# Fitting a nanobody to a heavy metal-associated domain

How can a binder cover a surface that mixes exposed hydrophobic side chains with a cluster of negative charges? The hydrophobic groups favor close, dry packing, while the carboxylates are costly to bury without polar partners. This problem arises at a largely helical site on a heavy metal-associated domain-containing protein from Listeria monocytogenes. The binder is a nanobody of 121 residues. All structures and binding outcomes here come from computer prediction, and none is measured in the laboratory.

Target sequence: MAEKTVYRVDGLSCTNCAGKFEKNVKQLPGVTSATVNFGASRISVEGQTTIEELEEAGAFENLIIRDDQEND

Starting nanobody: QVQLVESGGRLVQTGGSLRLSCAASGDTSHVFVMGWFRQAPGKEREFVAAISVRGGNTYYADSVAGRFTISRDNAKNTVALQMNSLKPEDTAIYYCAALARLTRRRYETYWGQGTQVTVSS

Residues are numbered sequentially along each chain, not by an antibody scheme. Mutations are always in the binder, and target residues are marked as such.

At the start, binder Val33, Phe37, Ala97, Leu99 and Thr109 surround target Phe60. The binder's CDR2 loop lies against target Asn24, Leu28, Pro29, Glu56 and Ala57, while CDR3 reaches target Glu55, Leu63 and Ile64. Each trial modifies the reference, meaning the best design so far, and is compared with it.

## CDR3 and the neighboring loops

Trial 1. Does Thr109Tyr make the binder stickier to the target?

Result: No, it is predicted to be about equally sticky, and the reference stands. In CDR3, the tyrosine keeps threonine's contact with target Phe60 and reaches target Asn62. Binder Tyr107, however, loses its hydrogen bond to the backbone of target Leu63, and other contacts shift, so gains and losses may cancel.

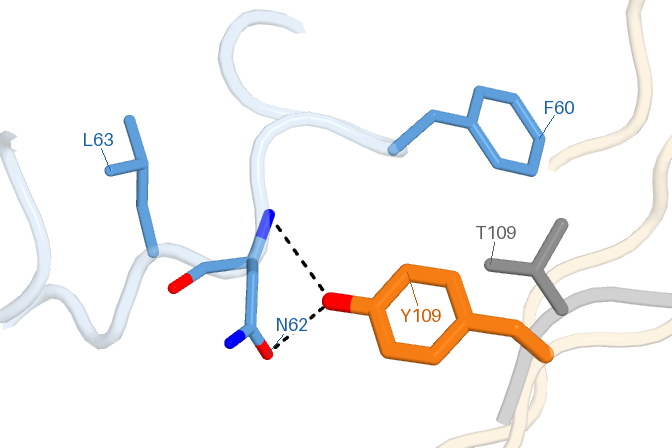
Thr109Tyr with target Phe60, Asn62 and Leu63; in all close-ups the old side chain is gray, the new one orange and the target's residues blue. Here and below, any dashes link polar atoms that lie close in one sampled model; a bond that most other predictions lack is treated as absent in the text.

Trial 2. Does Arg104Lys + Tyr107Asp reduce the binder's hold on the target?

Result: No, the predicted hold is about the same, and neither mutation is kept. Both lie in CDR3. Arg104 only grazes the target, while Tyr107 hydrogen-bonds to target Glu55 and the backbone of target Leu63. Neither replacement makes a lasting contact, which suggests that those bonds contribute little in this design.

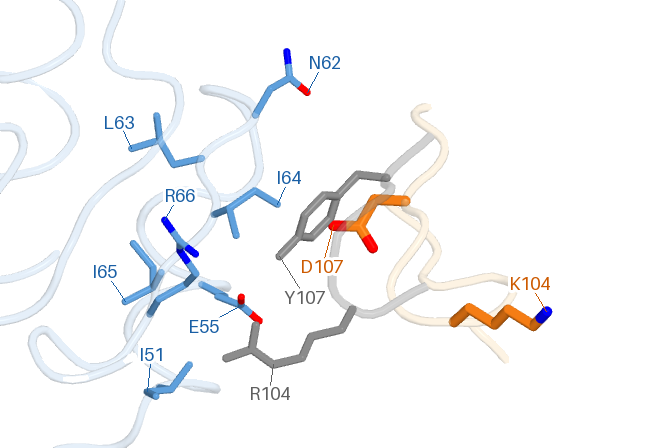
Tyr107Asp and Arg104Lys with target Glu55, Leu63, Ile64 and Arg66.

Trial 3. Should Asn57Arg + Arg104Trp be a priority when choosing binders to make?

Result: There is no particular reason, as predicted binding is roughly unchanged, and the reference stays. In the reference, CDR2's Asn57 rests against target Pro29, and Arg104 is marginal. The variant cannot be placed reliably on the target, so what the two large side chains do is unknown.

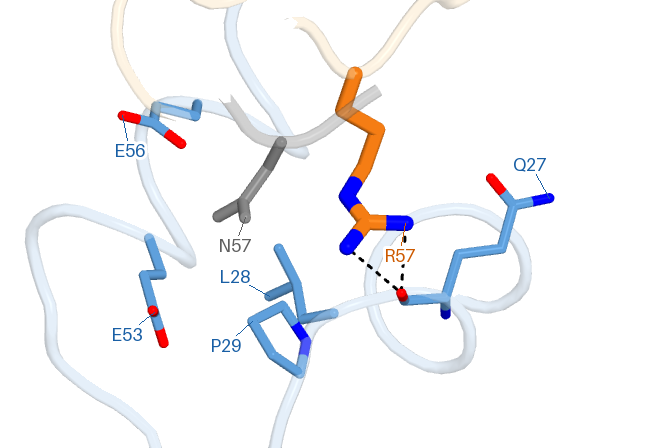
Asn57Arg with target Leu28, Pro29, Glu53 and Glu56.

Trial 4. Is predicted binding worse or better with Leu99Phe?

Result: Neither, and leucine stays. This CDR3 residue touches target Phe60, and phenylalanine adds target Ala59. Meanwhile, binder Val33 and Ala97 lose touch with target Phe60. The bigger ring may gain surface only by displacing its neighbors.

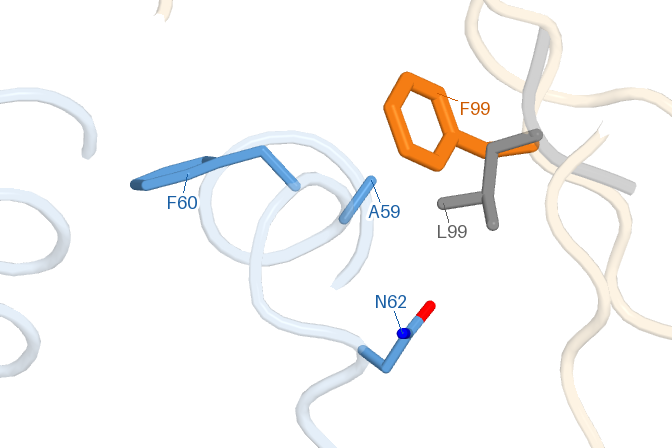
Leu99Phe with target Ala59, Phe60 and Asn62.

Trial 5. Would the Val33Ser + Gly35His variant bind more weakly than the reference, or more strongly?

Result: More weakly, by prediction, so it is dropped. In CDR1, Val33 lies against target Glu56 and Phe60, and Gly35 just brushes that same ring. The variant has no dependable modelled position. Polar groups or added bulk may suit this hydrophobic spot poorly, but the two mutations cannot be judged separately.

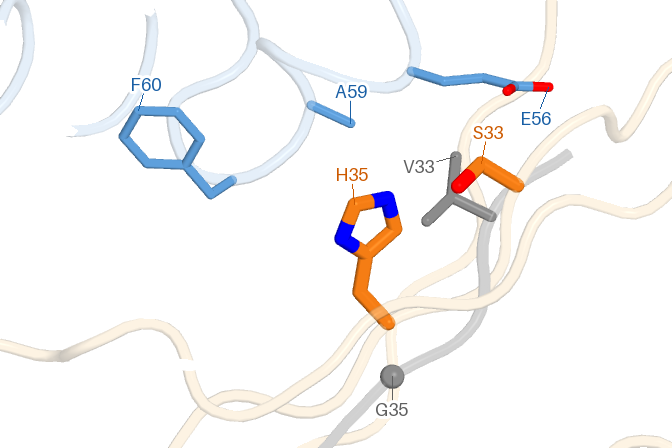
Val33Ser and Gly35His with target Glu56, Ala59 and Phe60.

Trial 6. Does the Arg105Met variant show enhanced affinity over the reference?

Result: No, computed affinity is comparable, and arginine stays. In CDR3, Arg105 leans on target Ile64 with its positive charge close to target Arg66. Methionine keeps the packing and removes the like-charge pairing. Any repulsion there seems minor, perhaps because water screens it.

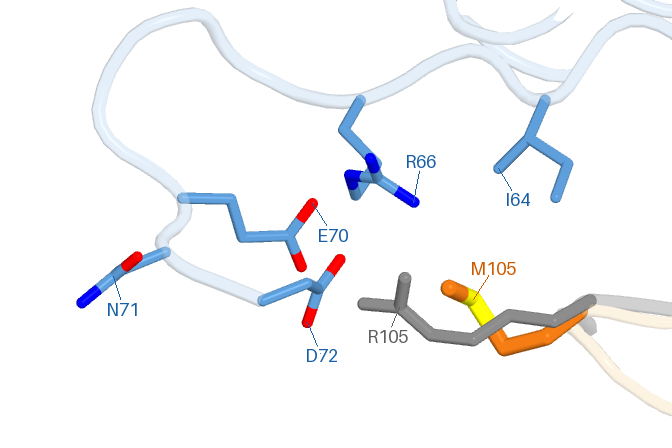
Arg105Met with target Ile64, Arg66 and Asp72.

Trial 7. Does Leu99Val make the binder stickier?

Result: Yes, it is predicted to be far stickier, and it becomes the reference. Valine keeps leucine's contact with target Phe60 and adds target Ala59. Binder Ala50 now meets target Phe60 and binder Tyr107 meets target Ile64, although binder Phe32 and Tyr107 give up contacts with target Glu55.

Phenylalanine also reached target Ala59 without benefit, so that contact alone is not the explanation. More likely, the compact valine leaves room for the surrounding residues to close around the target's ring.

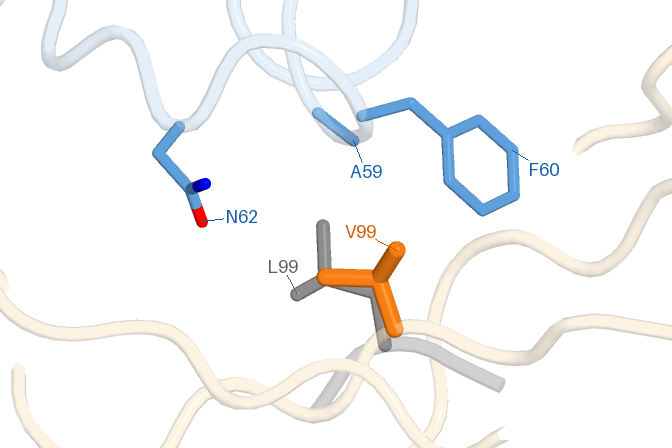
Leu99Val with target Ala59, Phe60 and Asn62.

## The flanks of the interface

Trial 8. Does Gly55Arg + Tyr107Phe reduce the binder's hold?

Result: No, the predicted hold becomes firmer, and both mutations join Val99 in the reference. In CDR2, Gly55 has no stable contact, whereas arginine lies along target Glu53 and forms a salt bridge with target Glu56. In CDR3, Phe107 retains tyrosine's contacts with target Asn62 and Ile64 but not target Ala59. A positive charge suits the acidic helix, and a plain ring suits isoleucine, but this trial cannot divide the credit.

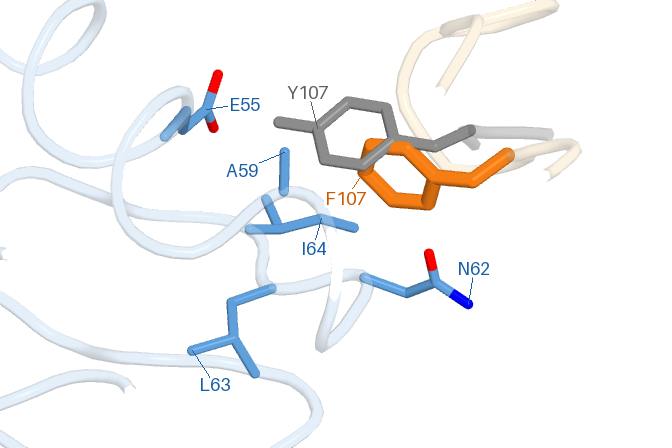
Tyr107Phe with target Ala59, Asn62 and Ile64.

Trial 9. Should Asn57Thr be a priority?

Result: No, predicted binding falls sharply, and the mutation is set aside. In the current reference, Asn57 nestles against target Leu28 and Pro29 and hydrogen-bonds to target Glu53. Threonine loses the bond and only skims the other two residues. Its short, branched side chain probably cannot span both parts of this spot. Binder Arg105 also loses contacts with target Asp10 and Ile64.

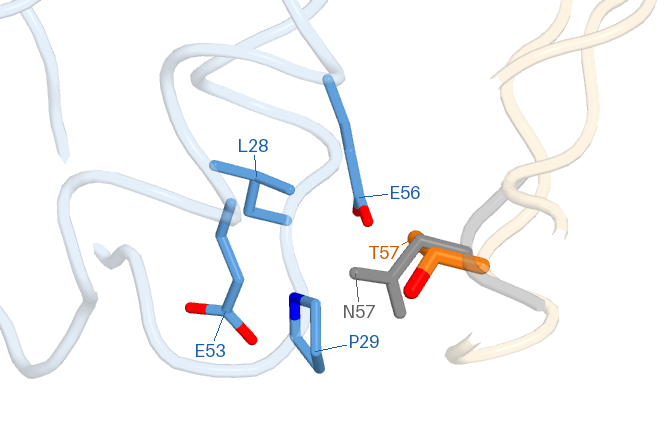
Asn57Thr with target Leu28, Pro29 and Glu53.

Trial 10. Is predicted binding worse or better with Thr109Tyr in the current reference?

Result: Much worse, so threonine stays. Tyrosine still touches target Phe60 and adds hydrogen bonds to target Asn62 and the backbone of target Ala59. Yet binder Phe107 loses target Asn62, and binder Arg105 loses its salt bridge to target Asp10. The same mutation was neutral in trial 1, so the altered interface may be less able to absorb its bulk.

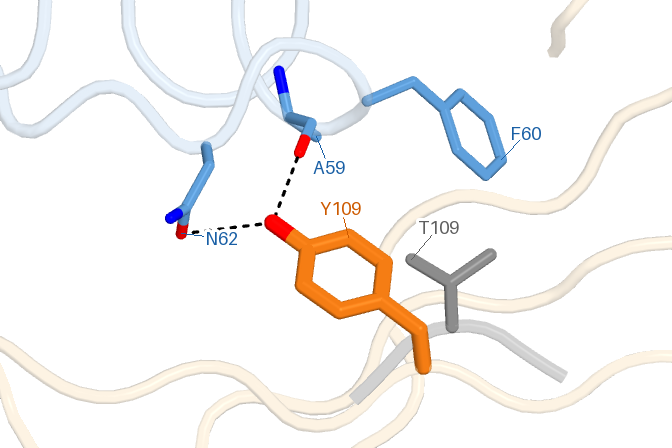
Thr109Tyr with target Ala59, Phe60 and Asn62.

Trial 11. Would the Asn57Lys variant bind more weakly than the reference, or more strongly?

Result: Far more weakly, the prediction says, and it is dropped. Lysine gives up asparagine's contacts with target Leu28, Pro29 and Glu53 and hydrogen-bonds to the backbone of target Gln27. Binder Tyr60 loses its own backbone bond to that residue. Despite the nearby glutamates, lysine forms no salt bridge, suggesting that fit matters more here than charge.

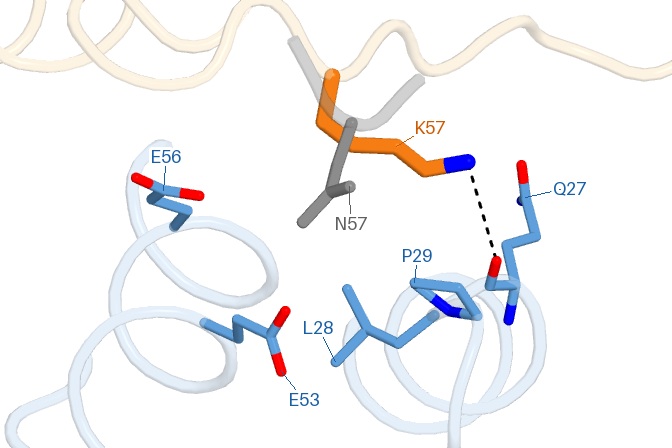
Asn57Lys with target Gln27, Leu28, Pro29 and Glu53.

Trial 12. Does the Asn57Tyr variant show enhanced affinity?

Result: No, computed affinity is greatly diminished, and asparagine stays. Tyrosine preserves the packing against target Leu28 and Pro29 and the hydrogen bond to target Glu53, while distant binder Arg105 slips off target Ile64. These contacts do not explain so large a drop, though the position may need asparagine's particular size and shape.

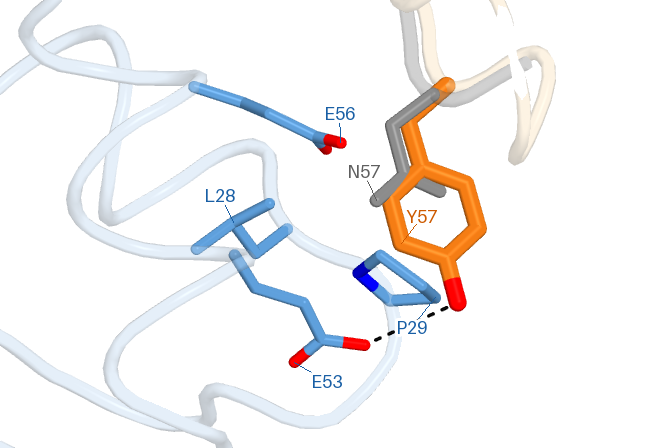
Asn57Tyr with target Leu28, Pro29 and Glu53.

Trial 13. Does Val33Tyr + Phe107Asp make the binder stickier?

Result: No, it is predicted to be far less sticky, and both mutations are discarded. In the reference, Val33 fits against target Glu56, Ala59 and Phe60, and Phe107 covers target Asn62 and Ile64. The variant's position on the target is uncertain. Tyrosine may crowd the center, and aspartate is a poor partner for isoleucine. Asp107 was tolerated in trial 2, but in a different background, so neither mutation can be singled out.

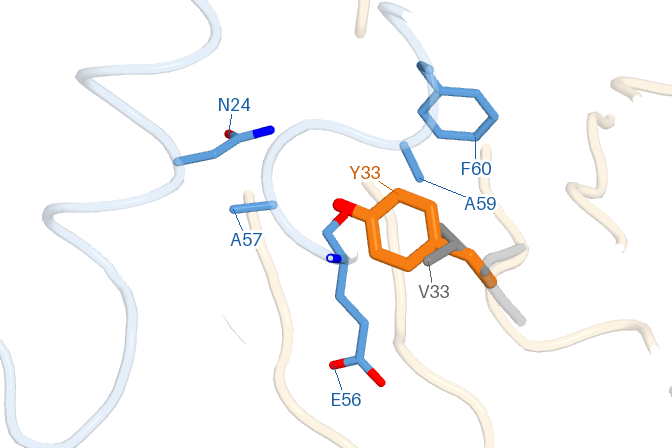
Val33Tyr with target Glu56, Ala59 and Phe60.

## CDR1 and CDR2 along the acidic helix

Trial 14. Does Arg55Thr reduce the binder's hold?

Result: Yes, the predicted hold is reduced, and arginine stays. Threonine replaces the salt bridge to target Glu56 with a hydrogen bond and no longer reaches target Glu53. This single mutation suggests that arginine's length and charge are useful, and that it plausibly contributed in trial 8.

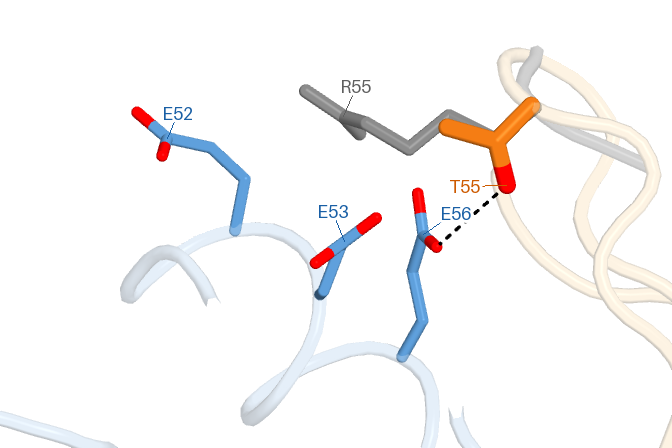
Arg55Thr with target Glu52, Glu53 and Glu56.

Trial 15. Should Gly35Asn be a priority?

Result: No, predicted binding falls, and glycine stays. Like glycine, asparagine makes only glancing contact with target Phe60. Some contacts appear elsewhere, including binder Phe47 with that ring, but binder Val33 loses it and binder Asn57 loses target Leu28 and Glu53. A side chain here may push the partners out of alignment, which would also fit trial 5.

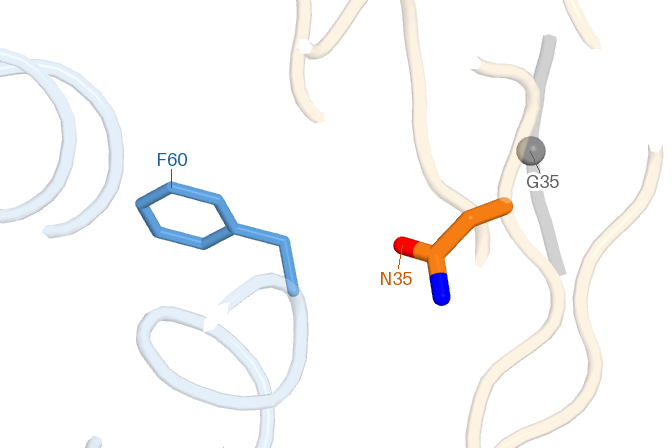
Gly35Asn with target Phe60.

Trial 16. Is predicted binding worse or better with Arg55Asn + Tyr59Lys?

Result: Much worse, and neither is kept. Asn55 loses arginine's salt bridge to target Glu56, although binder Arg54 takes up that partner. Also in CDR2, Tyr59 spreads over target Asn24, Gln27, Leu28 and Ala57, whereas lysine retains only target Asn24. Binder Ser52 and Asn57 lose contacts too. Removing the broad ring probably adds to the cost of losing Arg55, though the shares are unknown.

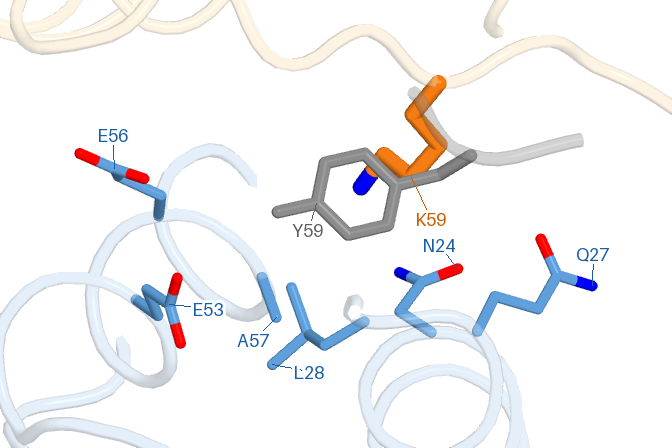
Tyr59Lys with target Asn24, Gln27, Leu28 and Ala57.

Trial 17. Would the Ser52Asn variant bind more weakly than the reference, or more strongly?

Result: It is expected to bind far more weakly, so serine stays. Both side chains touch and hydrogen-bond to target Glu56. The differences lie elsewhere: binder Arg55 gains a salt bridge to target Glu53, but binder Asn57 loses target Leu28 and Glu53, and binder Arg105 loses target Ile64. The larger amide may disturb the seating of CDR2.

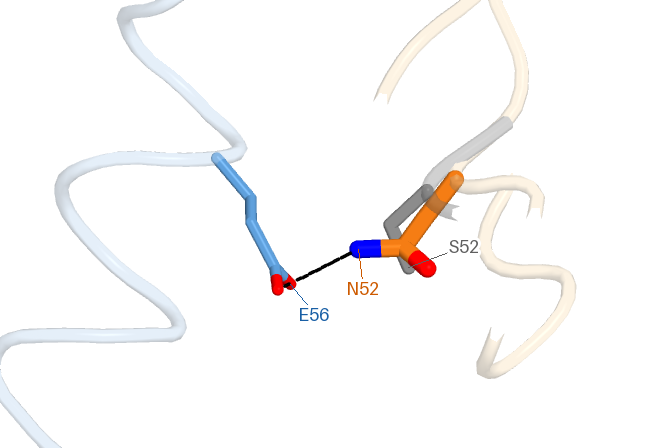
Ser52Asn with target Glu56.

Trial 18. Does the Val33Ala variant show enhanced affinity?

Result: No, computed affinity is comparable, and valine stays. Alanine gives up valine's contact with target Glu56 and only brushes target Ala59 and Phe60. That packing therefore seems dispensable, so the drops in trials 5 and 13 more likely reflect what was introduced, at this position or its partner.

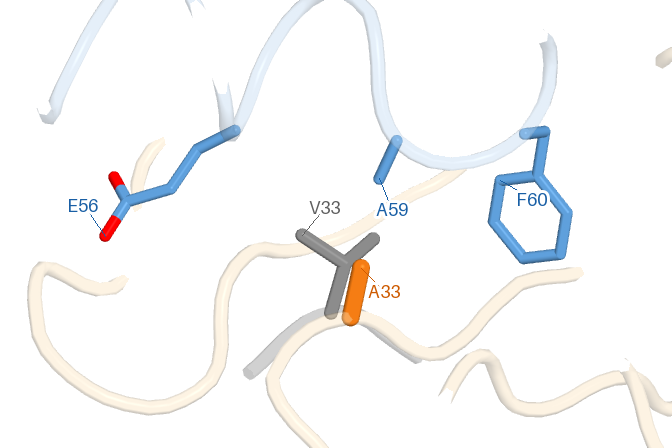
Val33Ala with target Glu56, Ala59 and Phe60.

Trial 19. Does Tyr59Phe make the binder stickier?

Result: Yes, it is predicted to be stickier, and it becomes the reference. Without the hydroxyl, the ring keeps target Asn24, Leu28 and Ala57 and trades target Gln27 for target Glu56. Binder Asn57 gains a hydrogen bond to target Glu56, and binder Asp62 settles against target Lys23. The ring appears to be the useful part, and shedding a hydroxyl with no evident bonding partner may ease its burial.

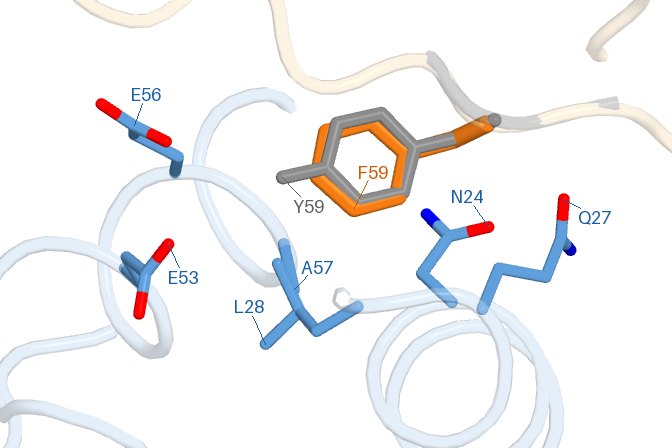
Tyr59Phe with target Asn24, Gln27, Leu28, Glu56 and Ala57.

## The whole interface

The best design overall carries Gly55Arg + Tyr59Phe + Leu99Val + Tyr107Phe. It is predicted to bind far better than the starting nanobody, and its interface is modelled with confidence.

Final sequence: QVQLVESGGRLVQTGGSLRLSCAASGDTSHVFVMGWFRQAPGKEREFVAAISVRRGNTFYADSVAGRFTISRDNAKNTVALQMNSLKPEDTAIYYCAAVARLTRRRFETYWGQGTQVTVSS

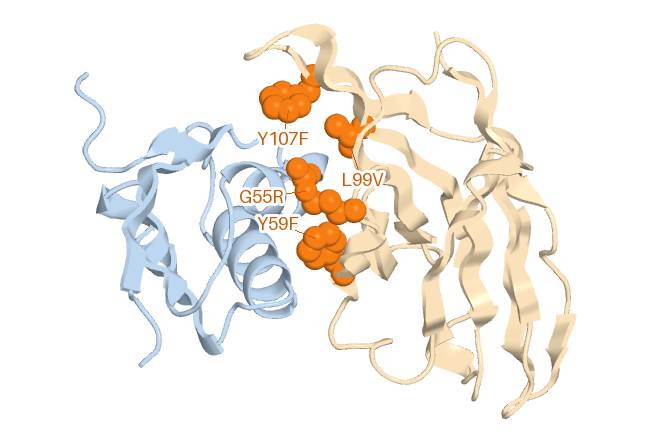
The final complex, with the target in pale blue, the binder in pale orange and the side chains that differ from the start as orange spheres.

Around target Phe60, the predictions favor a snug, mostly nonpolar pocket, formed by binder Val33, Phe37, Ala50, Ala97, Val99 and Thr109. Valine is preferred over leucine or phenylalanine at binder position 99, while position 33 accepts valine or alanine. Gly35 and Thr109 are best left small.

Along the acidic helix, they favor a long, positive side chain at binder position 55 and the compact polar residues Ser52 and Asn57, all engaging target Glu56. Asn57 also links target Glu53 with target Leu28 and Pro29. Binder Arg101 and Arg104 pair with target Glu55, although Arg104 and Arg105 were replaceable in the starting design.

On the flanks, they favor phenylalanine at binder position 59, over target Leu28 and Ala57. Phenylalanine also suits position 107, against target Ile64, though its benefit was never isolated.

The changes to avoid, by these predictions, are extra bulk at binder positions 35, 52 and 109, swapping Asn57 for threonine, lysine or tyrosine, and giving up Arg55. New hydrogen bonds and salt bridges count for little when they come at the expense of the neighboring fit.